# Side-chain changes in a minibinder for an Rrf2 family regulator

The starting design is a helical minibinder of 76 residues that rests mainly through helices 1 and 4 on its target, an Rrf2 family transcriptional regulator from Pseudomonadota. All structures and effects on binding here are computed estimates, presumably reasonable but not measured.

Target sequence: MQLMVSTDIALRTLIYLGQKNATATIQEVATACNISKTHLMKVVMTLVGANLLVSERGRNGGVRLALEPRDLSIGTVVRLMENNLALVVCMKGDAPTDSCPLLPRCRLKGVFSQAQDAFLASLDQSSLADLLA

Starting binder: GLSVEDYVNLAYAFAENDGDIEAGRAQAYRMYPEDKKDIDAFFDFMKDDAKEIDADVDFFGLIALQEFLDKLRRNQ

Co-folded model of the target and the binder:
Amino acid sequence: MQLMVSTDIALRTLIYLGQKNATATIQEVATACNISKTHLMKVVMTLVGANLLVSERGRNGGVRLALEPRDLSIGTVVRLMENNLALVVCMKGDAPTDSCPLLPRCRLKGVFSQAQDAFLASLDQSSLADLLA
Amino acid sequence: GLSVEDYVNLAYAFAENDGDIEAGRAQAYRMYPEDKKDIDAFFDFMKDDAKEIDADVDFFGLIALQEFLDKLRRNQ
Repeated sequence: MQLMVSTDIALRTLIYLGQKNATATIQEVATACNISKTHLMKVVMTLVGANLLVSERGRNGGVRLALEPRDLSIGTVVRLMENNLALVVCMKGDAPTDSCPLLPRCRLKGVFSQAQDAFLASLDQSSLADLLA
Repeated sequence: GLSVEDYVNLAYAFAENDGDIEAGRAQAYRMYPEDKKDIDAFFDFMKDDAKEIDADVDFFGLIALQEFLDKLRRNQ
């Protein structure tokens, strides 16, 4: 199981901004994290849309963390960036429920849903601050 | 209506079109053909804001996205 590249970019961006503890321009983040500005921009827009970053106006404006690193769980970031962590086809948001021959008595979805919840709960035990230490 | 993720995609369409608001709007119509009202609300907001900002295209898109979403959340 591998997280998406966008999740990795999001985590690197958040770590950098937490280490700097100040506003950084998009170009500064792209350079520091060795990420193309194009790939970074969509990730940054996603983080701003979710209120994890705040953008600031001005000639030397940029982005900064919207909350204290200790208040941002890693599980929150993964849930945001991984729009579908379905481990089996029937867990996918668009999966047709009528097409599964094991319904209605199938327990497979429940087993993997519990595994996904445990994975995310484990990540919730760590904050961004834990990554900065 | 459009989700927060959909509005992020609209801001990205603006940036992919080098800050051409009408080109970004046209791309958004292709992406979300049934949501023209929401698309127009977003791009009309950007058009009004663009008259006052001489900024990098990508950064302007980010600022406009944040301000538009803040406006939507206040009107709930």

Binder helix 1 lies against the target helix carrying Lys42 and Met45. Binder helix 4 spans that helix, a neighbouring strand and the loop around target Arg57. Each step is compared with the baseline, the best design so far. Residues belong to the binder unless marked as the target's.

## Step 1: p.Tyr12Met

Problem: What does replacing tyrosine with methionine in helix 1 do?

Solution: The variant ranks far better and becomes the baseline. Tyr12 lay against target Lys42, whereas Met12 reaches target Met41, Lys42 and Met45, although Val8 loses target Thr46. A flexible, nonpolar chain probably fits this methionine-rich surface better than a rigid ring.

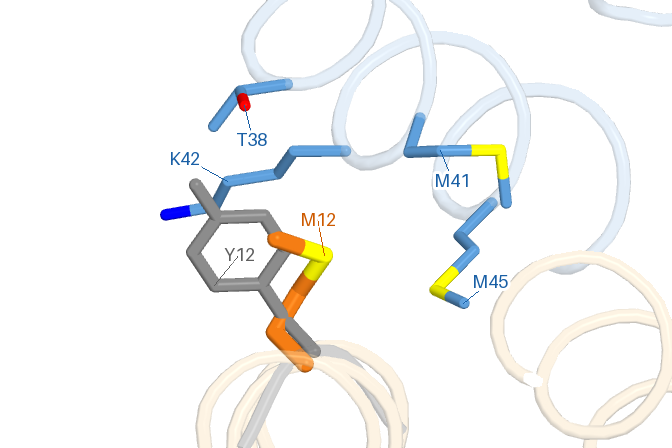
The p.Tyr12Met change near target Thr38, Met41, Lys42 and Met45, with the old side chain gray, the new orange and target residues blue. Throughout, dashed lines are the polar contacts of just the one model drawn; the discussion ignores those that don't recur across predictions.

## Step 2: p.Ile39Val

Problem: Does shortening an isoleucine in helix 3 matter?

Solution: The change is predicted to be tolerated, without gain, so the baseline stays. Neither side chain keeps a lasting contact with the target.

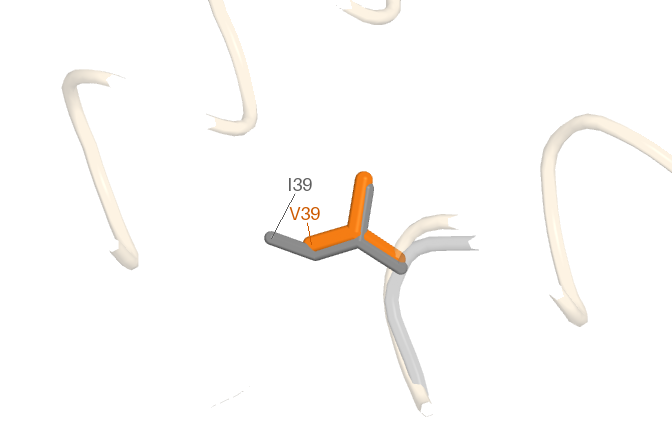
The p.Ile39Val change, with no target residue near enough to draw.

## Step 3: p.Asp58Leu and p.Leu69Glu

Problem: What if helix 4 loses an acid at one position and gains one at another?

Solution: The predicted effect is strongly negative. Asp58 met target Met41 and Leu69 grazed target Gly49, but the variant cannot be placed reliably. Neither change can be blamed individually.

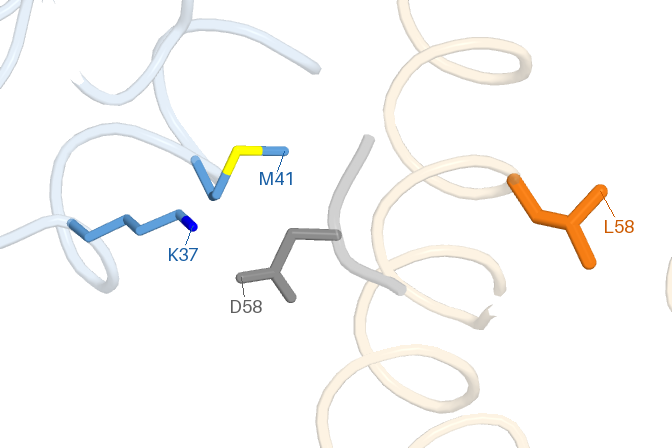
The p.Asp58Leu change overlaid on the earlier pose, with target Lys37 and Met41.

## Step 4: p.Gly61Phe

Problem: How does an aromatic ring fare in place of glycine in helix 4?

Solution: It ranks far worse. Gly61 only brushed target Met45, and the variant has no dependable docking position. The ring may need more room than this spot offers.

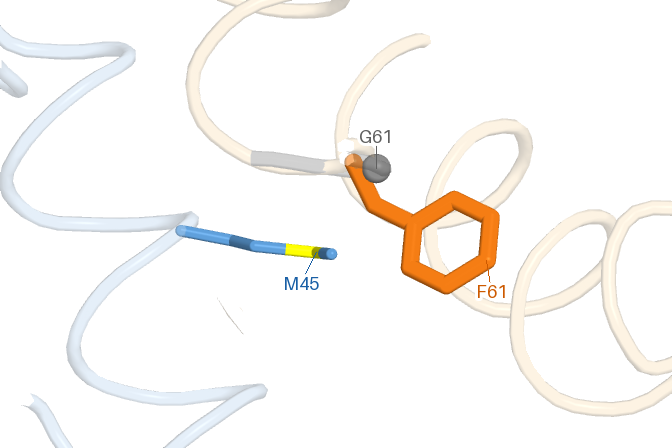
The p.Gly61Phe change beside target Met45.

## Step 5: p.Arg73Thr

Problem: What follows when threonine replaces arginine late in helix 4?

Solution: The result is a far poorer predicted binder. Arg73 hydrogen-bonded to target Asn51 and the backbone of target Gly49. Thr73 makes no stable contact, probably being too short to reach them.

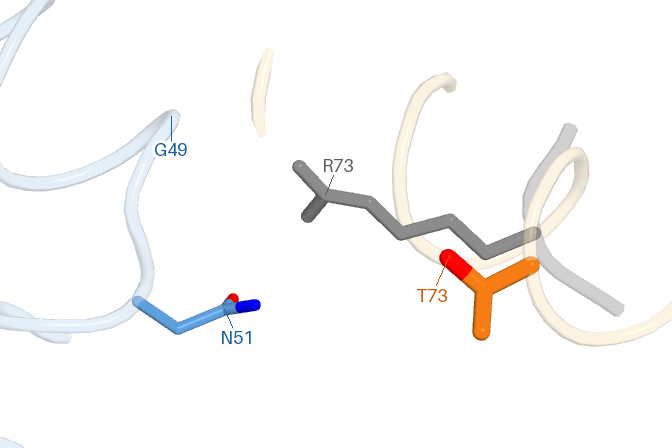
The p.Arg73Thr change with target Gly49 and Asn51.

## Step 6: p.Phe59Leu

Problem: How does leucine compare with phenylalanine early in helix 4?

Solution: Leucine is predicted to be advantageous and is carried forward. Both side chains rest on target Gly61 and Gly62. Elsewhere, salt bridges from Asp49 to target Arg57 and Asp56 to target Lys37 disappear, and Ile63 leaves target Ser55. The smaller residue may suit the glycine loop, but the contacts do not explain the gain.

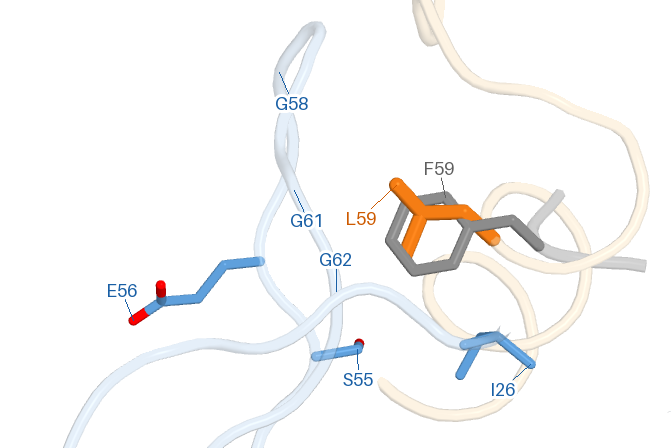
The p.Phe59Leu change among target Ile26, Ser55, Glu56, Gly58, Gly61 and Gly62.

## Step 7: p.Asp48Glu and p.Ile53Val

Problem: What comes of a longer acid in helix 3 and a shorter side chain in the following loop?

Solution: The pair ranks about the same and is not kept. Neither acid steadily engages the target, and Val53 only skims target Arg57, against which Ile53 packed.

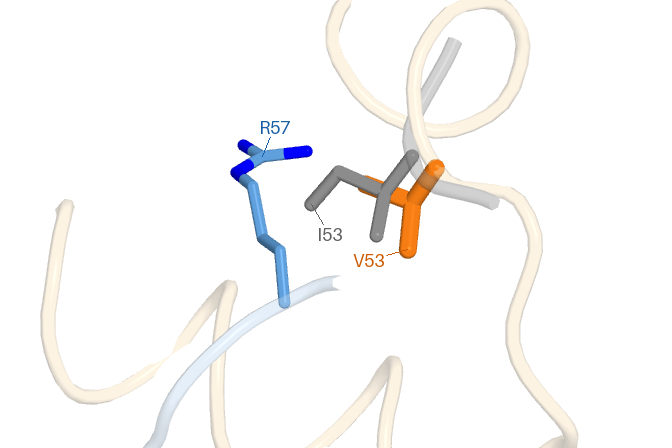
The p.Ile53Val change beside target Arg57.

## Step 8: p.Leu62Arg

Problem: What happens when arginine replaces this leucine in helix 4?

Solution: The change is predicted to be severely damaging. Leu62 nestled among target Ile26, Met41, Val44, Met45 and Val48, while the variant's placement is uncertain. Burying a charge in that hydrophobic patch is probably costly.

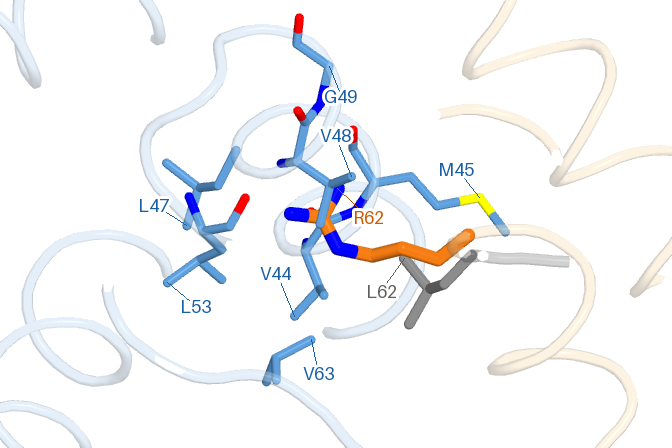
The p.Leu62Arg change overlaid on the earlier pose, with target Val44, Met45, Leu47, Val48, Gly49, Leu53 and Val63.

## Step 9: p.Met12Ile and p.Gln66Tyr

Problem: How do isoleucine in helix 1 and tyrosine in helix 4 fare together?

Solution: They rank far worse. Met12 covered target Met41, Lys42 and Met45, while Gln66 touched target Val48 and hydrogen-bonded to target Ser55. No reliable arrangement emerges for the variant, and either change could be responsible.

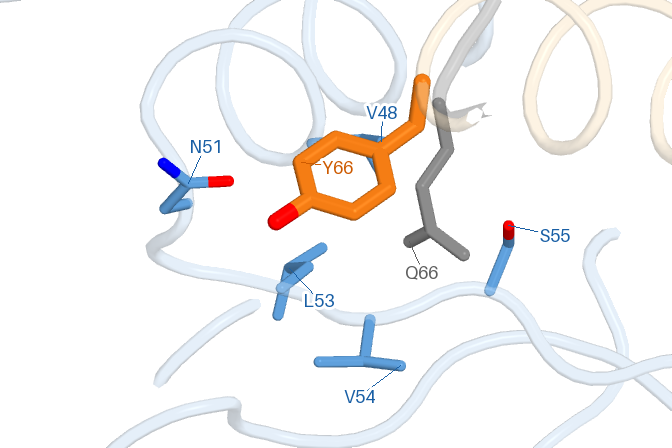
The p.Gln66Tyr change overlaid on the earlier pose, with target Val48, Asn51, Leu53, Val54 and Ser55.

## Step 10: p.Val8Tyr

Problem: What does exchanging valine for tyrosine in helix 1 do?

Solution: The predicted effect is large and negative. Val8 lay on target Met45; Tyr8 also reaches target Lys42, but the binder shifts. Contacts form elsewhere with target Thr38, Met41 and Arg57, yet Val4 leaves target Gly49, Ala11 leaves target Met45, and Asn9 loses its hydrogen bond to target Lys42. The bulky ring probably displaces helix 1.

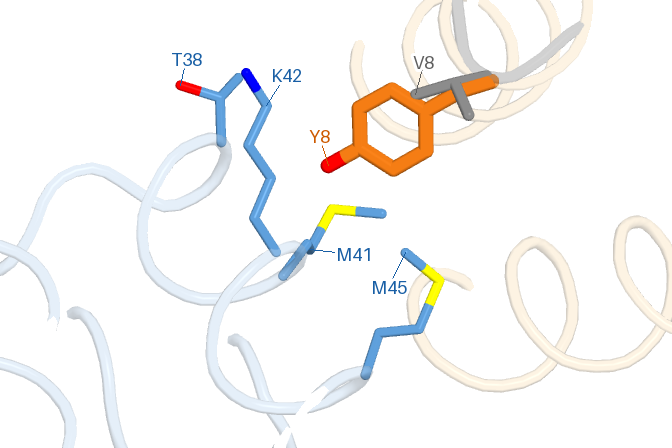
The p.Val8Tyr change, with the old binder overlaid on the new pose, near target Thr38, Met41, Lys42 and Met45.

## Step 11: p.Ile53Thr

Problem: Does a polar residue in the loop before helix 4 make a difference?

Solution: The predicted effect is roughly neutral, leaving the baseline unchanged. Thr53 keeps little of isoleucine's contact with target Arg57. Possibly in compensation, Asp49 regains its salt bridge to that arginine and Ile63 meets target Ser55 and Glu56.

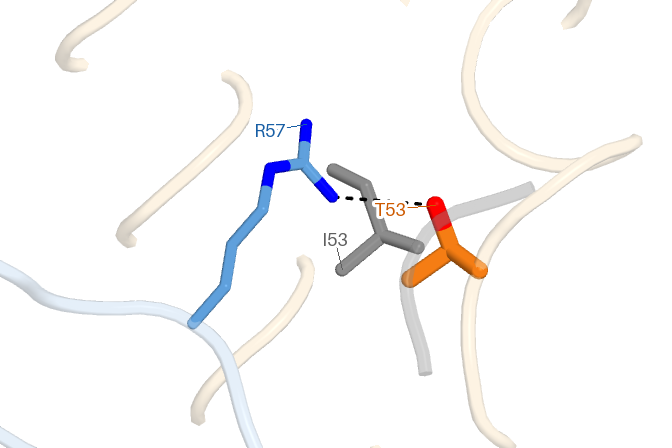
The p.Ile53Thr change beside target Arg57.

## Step 12: p.Ala15Val and p.Asp49Leu

Problem: What if helices 1 and 3 both become more hydrophobic?

Solution: This is a better predicted binder, and both changes enter the baseline. Neither old residue had a steady contact; now Val15 brushes target Met41 and Met45, and Leu49 grazes target Arg57. Extra nonpolar contact may help, though neither change can take the credit alone.

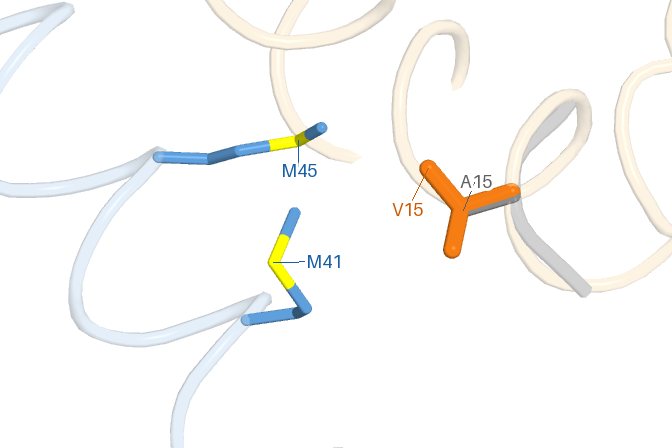
The p.Ala15Val change with target Met41 and Met45.

## Step 13: p.Gly61Ala and p.Ile63Val

Problem: How does helix 4 respond to gaining one methyl group and losing another?

Solution: The ranking hardly moves, and the baseline stands. Position 61 still skims target Met45 and position 63 still meets target Arg57, while Leu69 loses target Gly49. Alanine apparently fits where phenylalanine did not.

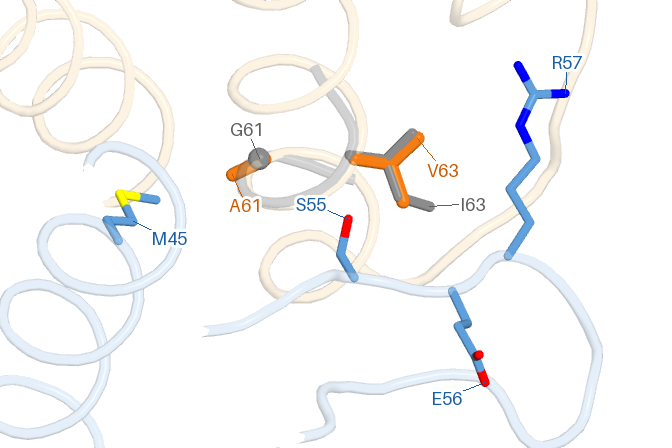
The p.Ile63Val and p.Gly61Ala changes with target Met45, Ser55, Glu56 and Arg57.

## Step 14: p.Asp58Trp and p.Gln66Leu

Problem: What results from making two polar positions in helix 4 hydrophobic?

Solution: The pair is predicted to be highly damaging. Trp58 adds contacts with target Ile26, Leu40 and Val44, trading the salt bridge with target Lys37 for a hydrogen bond to its backbone. Leu66 keeps target Val48 but loses target Val54 and hydrogen bonding to target Ser55. Asn9 no longer bonds to target Lys42, and Leu69 and Arg73 release target Gly49. The lost polar interactions may outweigh the added packing.

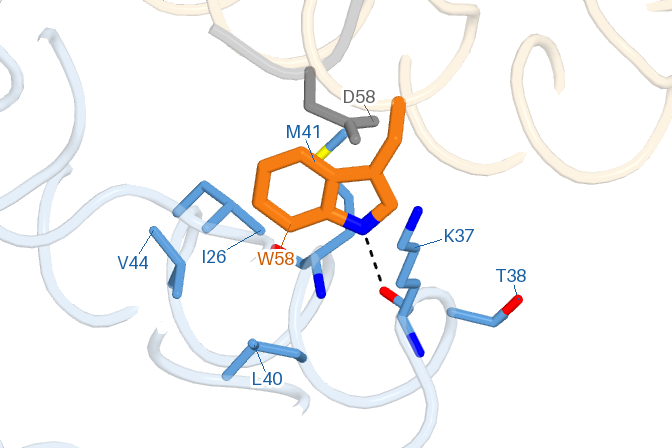
The p.Asp58Trp change among target Ile26, Lys37, Thr38, Leu40, Met41 and Val44.

## Step 15: p.Asp58Glu and p.Glu67His

Problem: What if one acid in helix 4 lengthens and another becomes histidine?

Solution: The pair is predicted to be tolerated, but brings no gain and is not retained. Glu58 keeps target Met41 without the salt bridge to target Lys37, and His67 merely grazes target Arg57, with which Glu67 paired. These salt bridges seem dispensable.

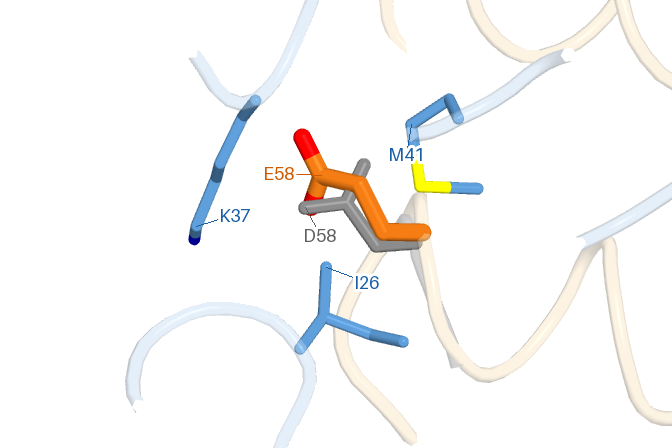
The p.Asp58Glu change with target Ile26, Lys37 and Met41.

## Step 16: p.Gln66Tyr

Problem: How does this tyrosine in helix 4 fare alone?

Solution: It ranks worse. Tyr66 preserves packing against target Val48, Val54 and Ser55, but loses glutamine's hydrogen bonds to the serine's side chain and backbone. Leu69 also leaves target Gly49. Together with steps 9 and 14, this suggests that packing cannot replace the amide.

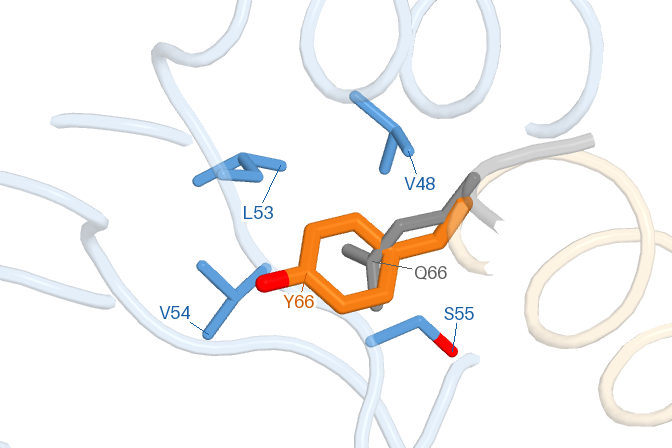
The p.Gln66Tyr change with target Val48, Leu53, Val54 and Ser55.

## What this target wants from a binder

The best design comes from step 12 and carries p.Tyr12Met, p.Ala15Val, p.Asp49Leu and p.Phe59Leu. It ranks far better than the start, with a confidently predicted interface.

Final binder: GLSVEDYVNLAMAFVENDGDIEAGRAQAYRMYPEDKKDIDAFFDFMKDLAKEIDADVDLFGLIALQEFLDKLRRNQ

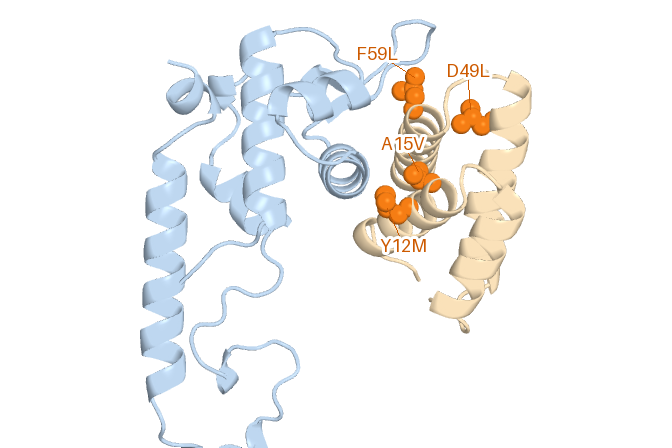
The whole final complex, with the target pale blue, the binder pale orange and side chains differing from the start as orange spheres.

The predictions favor moderately sized nonpolar side chains around target Met41 and Met45, notably Val8, Met12 and Leu62, with Leu59 against the target's glycine loop. Val15 and Leu49 are favored as a pair. Beside this core, the predictions prefer long hydrogen-bonding side chains: Gln66 for target Ser55, and Arg73 for target Gly49 and Asn51.

Binder positions 39, 48, 53, 63 and 67 accept the changes tried, and position 58 accepts either acid. The predictions argue against aromatic bulk at binder positions 8 and 61, arginine at 62, a short side chain at 73 and giving up glutamine at 66.